# Antibody Fv variants against a CdiI immunity protein domain

This site asks an antibody to satisfy acidic side chains, aromatic rings and exposed backbone groups on one surface of helices and loops. Polar groups give up water on burial and need new partners, while nonpolar groups need a close fit. The target is a CdiI immunity protein domain-containing protein from Catenuloplanes, possibly one domain of it.

Target sequence: MDREEMRAHFTERLRTWREEIMTKPDWEAVRDFMGEFVHDWGGEDEFRAELHRAMRPDPWRMGYLLRSFEAFMADPPRDGTLAWLVEGYGNWGVDYGTDEKYIEILGYLLRILREEYAAVEAERQACG

Starting Fv: VH: EVQLVESGGGLVQPGGSLRLSCAASGFSLKSYRIHWVRQAPGKGLEWVAGIISDDGTTYYADSVKGRFTISADTSKNTAYLQMNSLRAEDTAVYYCARAKGMNFRKIAYWGQGTLVTVSS VL: DIQMTQSPSSLSASVGDRVTITCRASQDISKRLAWYQQKPGKAPKLLISWTDYLESGVPSRFSGSGSGTDFTLTISSLQPEDFATYYCQQALSNPPTFGQGTKVEIK

All structures and effects on binding come from prediction, not laboratory testing. Binder residues carry HC (heavy chain) or LC (light chain), and unprefixed residues belong to the target. Numbering is sequential along each chain. Each variant is compared with the incumbent, the best design so far.

## 1. HC G101F

The main predicted effect of HC G101F is a weaker interaction with the target. HC Gly101, in CDR-H3, hydrogen-bonds to Asp40 through its backbone. The variant yields no reliable pose, so crowding by the new ring is only an inference. Glycine stays.

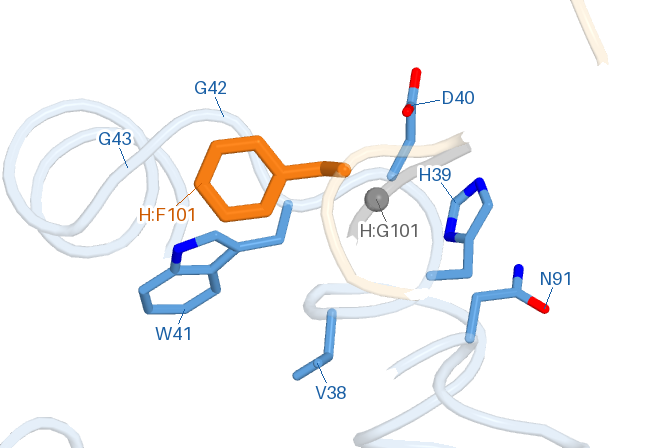
HC G101F laid onto the earlier design's pose, with the old residue gray, the new one orange and target residues, including His39, Asp40, Trp41 and Asn91, blue. Each close-up shows one of several predicted models, with close polar atoms joined by dashes; the text follows the consensus of the predictions, so the two can differ.

## 2. HC Y32N

For this binder, HC Y32N is predicted to hinder binding. HC Tyr32, in CDR-H1, lies against Asp40, Trp41 and Gly42 and hydrogen-bonds to the Asp40 backbone. Asparagine is polar but probably too short to do the same. The variant cannot be placed with confidence and is dropped.

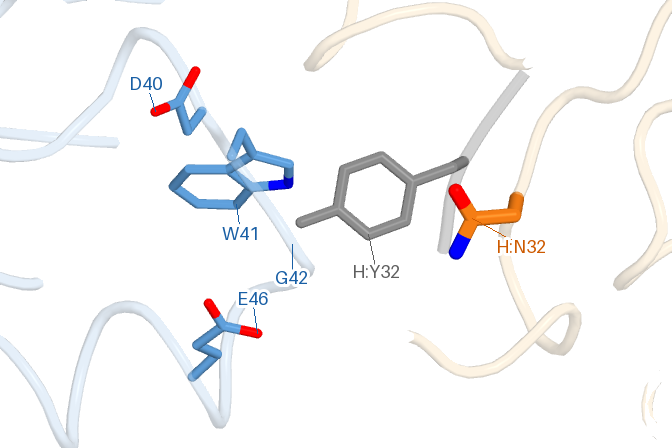
HC Y32N with Asp40, Trp41, Gly42 and Glu46.

## 3. HC and LC unchanged except for LC R32L

Compared with the incumbent, LC R32L produces looser predicted binding. LC Arg32, in CDR-L1, forms a salt bridge with Glu87 and a hydrogen bond to Tyr102. Leucine can supply neither, which plausibly explains the result, although the variant's pose is uncertain. Arginine is retained.

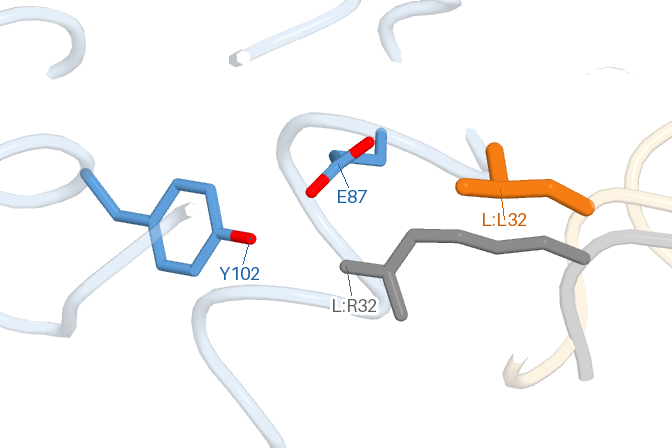
LC R32L with Glu87 and Tyr102.

## 4. LC W50S

Swapping in LC W50S gives a weaker binder in the model. The indole of LC Trp50, in CDR-L2, covers the helical residues Ala83, Trp84, Glu87 and Gly88. Serine offers little surface for this patch, so lost packing is the likely cause, but no dependable pose emerges to show it. The starting design remains the incumbent.

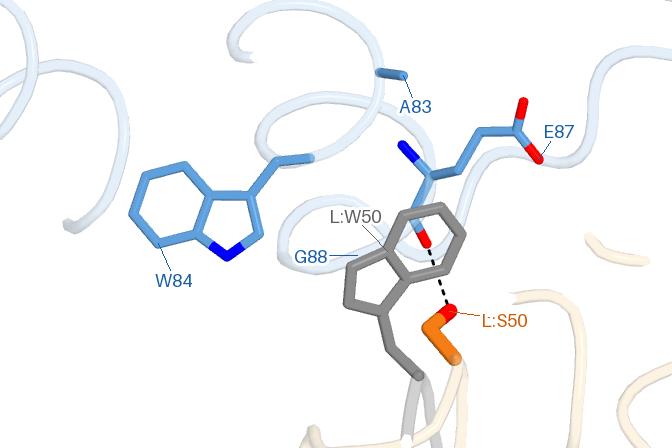
LC W50S with Ala83, Trp84, Glu87 and Gly88.

## 5. LC L92D

The computed effect of LC L92D is to strengthen the interaction. LC Leu92, in CDR-L3, has no persistent target contact, and the aspartate only grazes Asp95, a like charge. These contacts do not explain the gain. It may be indirect, since His39 acquires a hydrogen bond from HC Lys106 and packing from LC Tyr53. This variant becomes the incumbent.

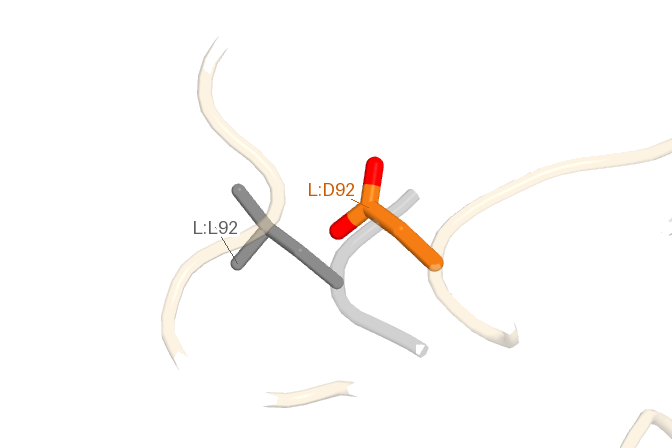
LC L92D, with no target residue near enough to be drawn.

## 6. HC Y32N

For the binder carrying LC L92D, HC Y32N is predicted to be roughly neutral. In this incumbent HC Tyr32 rests on Trp41 and Gly42 without its hydrogen bond to Asp40, so it may have less to lose. The asparagine makes no lasting contact, and the salt bridge to Asp40 passes from HC Arg98 to HC Lys100. The mutation is not carried forward.

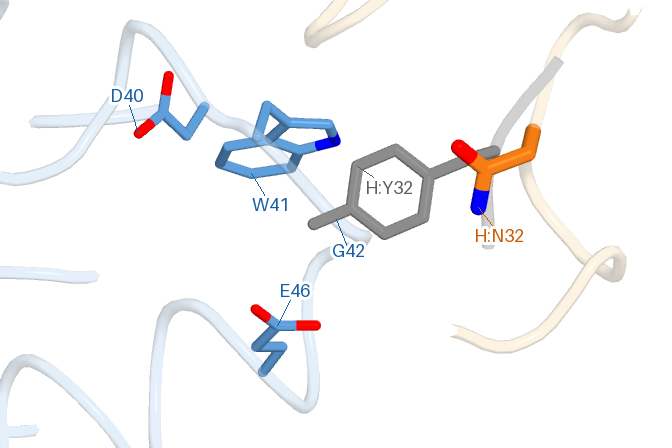
HC Y32N with Asp40, Trp41, Gly42 and Glu46.

## 7. LC Y53I

Relative to the incumbent, LC Y53I produces much tighter predicted binding. LC Tyr53, in CDR-L2, contacts His39 and Tyr89, whereas isoleucine sits against Gly88 and Tyr89. A compact, branched side chain may fit better where glycine leaves the helix surface open.

CDR-H3 also adjusts. HC Lys100 trades a backbone hydrogen bond to Asn91 for packing against it, HC Asn103 loses a hydrogen bond to Asn91, and HC Lys106 loses its bond to His39. Improvement despite these losses suggests that fit outweighs those particular bonds. The incumbent now carries LC L92D + LC Y53I.

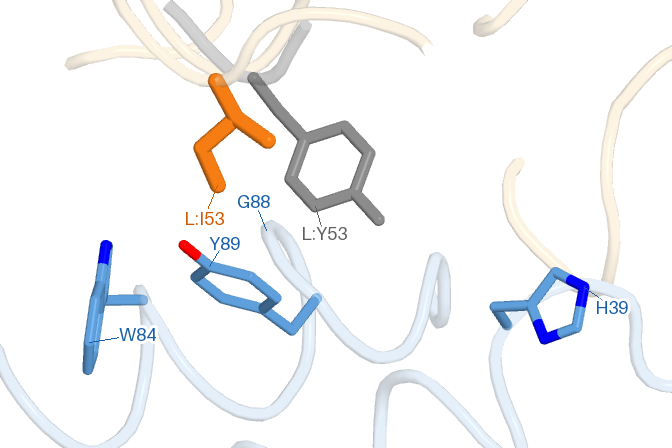
LC Y53I with His39, Trp84, Gly88 and Tyr89.

## 8. HC Y32N

With HC Y32N swapped into this incumbent, the Fv is expected to be a weaker binder. HC Tyr32 again hydrogen-bonds to the Asp40 backbone and lies along Asp40, Trp41 and Gly42, while asparagine holds no stable contact. The mutation is costly in both backgrounds where that bond exists, which suggests that the tyrosine's value depends on how it is seated. Tyrosine stays.

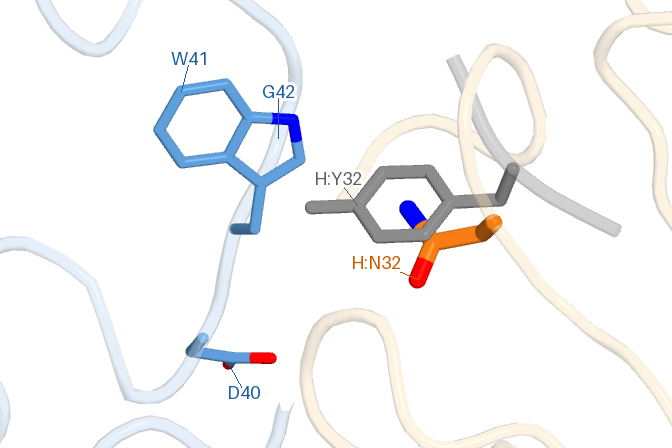
HC Y32N with Asp40, Trp41 and Gly42.

## 9. HC G101L

The notable point about HC G101L is that it greatly weakens the modelled interaction. The backbone hydrogen bond from HC Gly101 to Asp40 gives way to a marginal leucine contact with Trp41. In CDR-H1, HC Ser31 loses its packing on Gly42, and HC Tyr32 loses both Trp41 and the Asp40 backbone.

The Asp40 side chain gains a hydrogen bond from HC Tyr32 and a salt bridge from HC Lys100, but these do not compensate. The added bulk appears to displace the neighbouring loop. The variant is dropped.

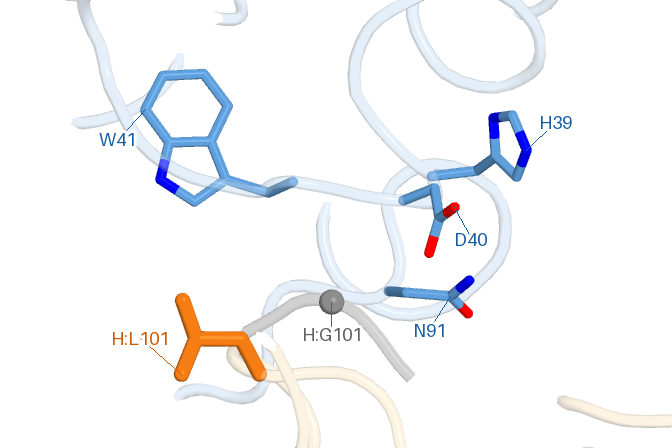
HC G101L with His39, Asp40, Trp41 and Asn91.

## 10. HC G101A

For this binder, HC G101A also hinders predicted binding, though less than leucine. Alanine packs against Trp41 but lacks glycine's bond to Asp40. HC Tyr32 loses contact with Trp41, and HC Met102 loses its backbone pairing with Asn91. Even a methyl group seems too much, whether because space is tight or because the loop needs glycine's backbone freedom. The incumbent stands.

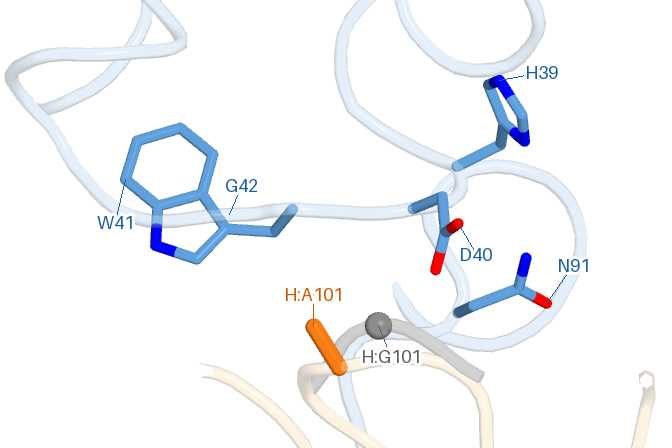
HC G101A with His39, Asp40, Trp41, Gly42 and Asn91.

## 11. HC G101Q

Against the incumbent, HC G101Q produces far looser computed binding. Glutamine contacts Trp41 and HC Asn103 gains packing on Gly93, but the glycine's bond to Asp40 disappears. HC Ser31 and HC Tyr32 lose the same contacts as with leucine. That polar and nonpolar replacements behave alike points to size or backbone geometry as the constraint. Glycine is retained.

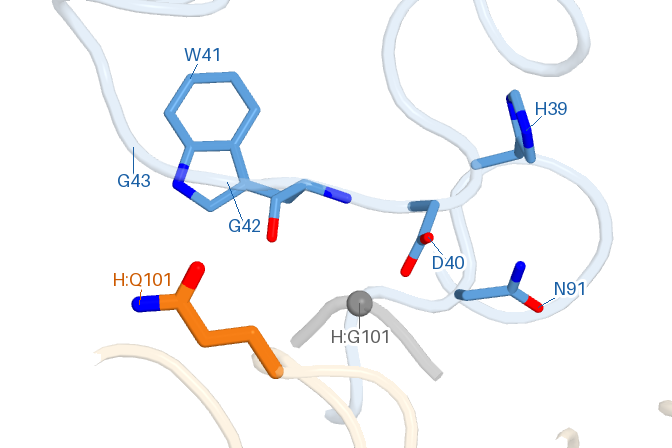
HC G101Q with His39, Asp40, Trp41, Gly42 and Asn91.

## 12. LC R32S

Introducing LC R32S leaves the Fv a weaker predicted binder. In this incumbent LC Arg32 pairs with Glu87 and hydrogen-bonds to the Val94 backbone. Serine keeps no regular contact with the target, presumably because its hydroxyl has neither the reach nor the charge. Arginine stays.

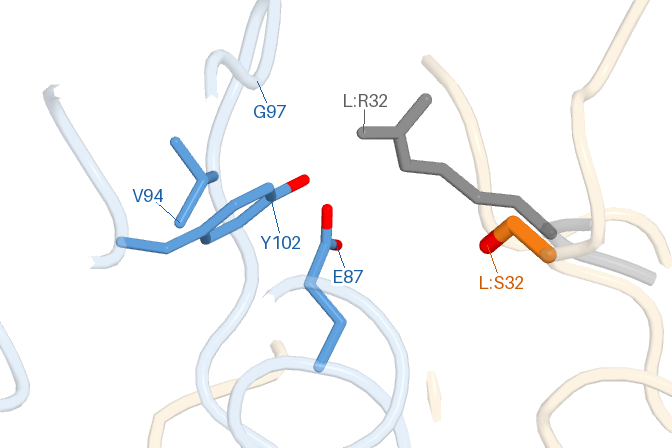
LC R32S with Glu87, Val94, Gly97 and Tyr102.

## 13. HC K106L

The key prediction for HC K106L is a stronger interaction. HC Lys106, in CDR-H3, hydrogen-bonds to Asn91 and packs against it, while leucine only brushes that residue. The reduced contact does not account for the gain. One possibility is that lysine pays more in desolvation than it recovers from a neutral partner. The mutation joins the incumbent.

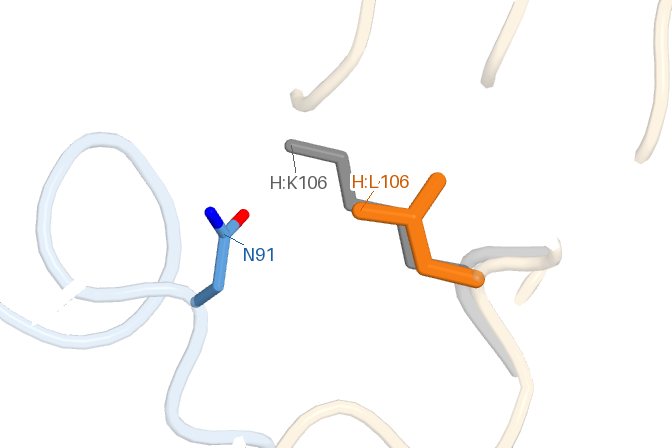
HC K106L with Asn91.

## 14. LC R32G

For this binder, LC R32G is expected to hinder binding. Glycine forfeits the Glu87 salt bridge and the Val94 backbone bond, and LC Trp50 also loses contact with Ala83. Together with the leucine and serine variants, this suggests that the position needs a long, positively charged hydrogen-bond donor. The variant is not kept.

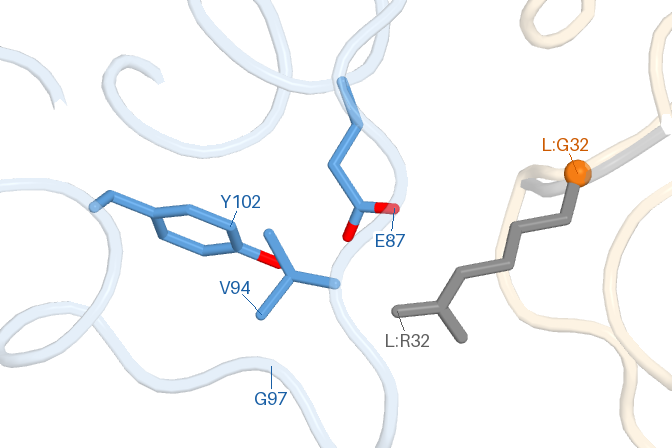
LC R32G with Glu87, Val94, Gly97 and Tyr102.

## 15. HC L106Y

Compared with the incumbent, HC L106Y produces much looser modelled binding. Leucine and tyrosine both make only glancing contact with Asn91, so target contacts leave the difference unexplained. The rigid ring may disturb CDR-H3 in a way that the aliphatic chains of leucine and lysine do not. Leucine is retained.

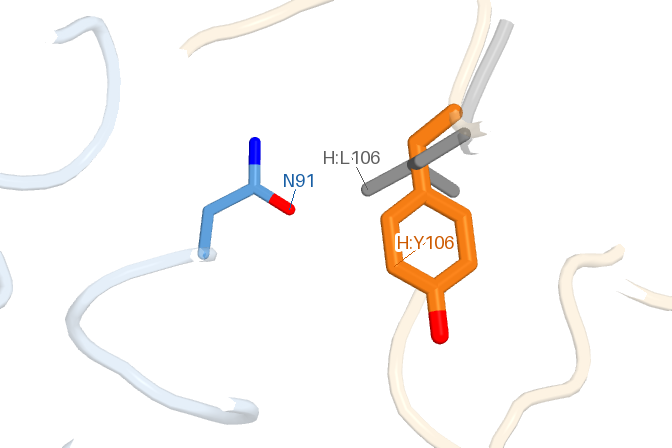
HC L106Y with Asn91.

## Final design and requirements of the site

The best design is LC L92D + LC Y53I + HC K106L. It is predicted to bind much better than the starting Fv, with a confidently modelled interface.

Final Fv: VH: EVQLVESGGGLVQPGGSLRLSCAASGFSLKSYRIHWVRQAPGKGLEWVAGIISDDGTTYYADSVKGRFTISADTSKNTAYLQMNSLRAEDTAVYYCARAKGMNFRLIAYWGQGTLVTVSS VL: DIQMTQSPSSLSASVGDRVTITCRASQDISKRLAWYQQKPGKAPKLLISWTDILESGVPSRFSGSGSGTDFTLTISSLQPEDFATYYCQQADSNPPTFGQGTKVEIK

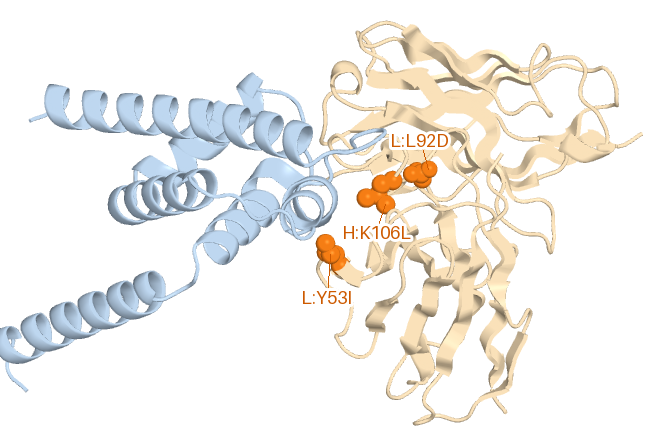
The final complex, with the target pale blue, the binder pale orange and side chains that differ from the start as orange spheres.

On the loop from Asp40 to Gly42, the predictions favor glycine at HC 101, whose backbone bonds to Asp40, and tyrosine at HC 32. HC Ser31 contacts Gly42, while HC Arg98, HC Lys100 and HC Tyr109 surround Asp40. HC Met102 packs against Trp41 and Trp92, the backbones of HC Met102 and HC Asn103 pair with that of Asn91, and HC Arg105 forms a salt bridge with Asp95. These supporting residues are not mutated here, so their importance is inferred from contacts alone.

On the helix from Ala83 to Tyr89, the predictions favor a broad aromatic ring at LC 50, a compact hydrophobic side chain at LC 53 and arginine at LC 32 to meet Glu87. At the margins they favor aspartate at LC 92 and leucine at HC 106, for reasons the direct contacts leave open. They disfavor adding a side chain at HC 101, shortening HC Tyr32 or LC Trp50, removing the charge at LC 32, and placing tyrosine at HC 106.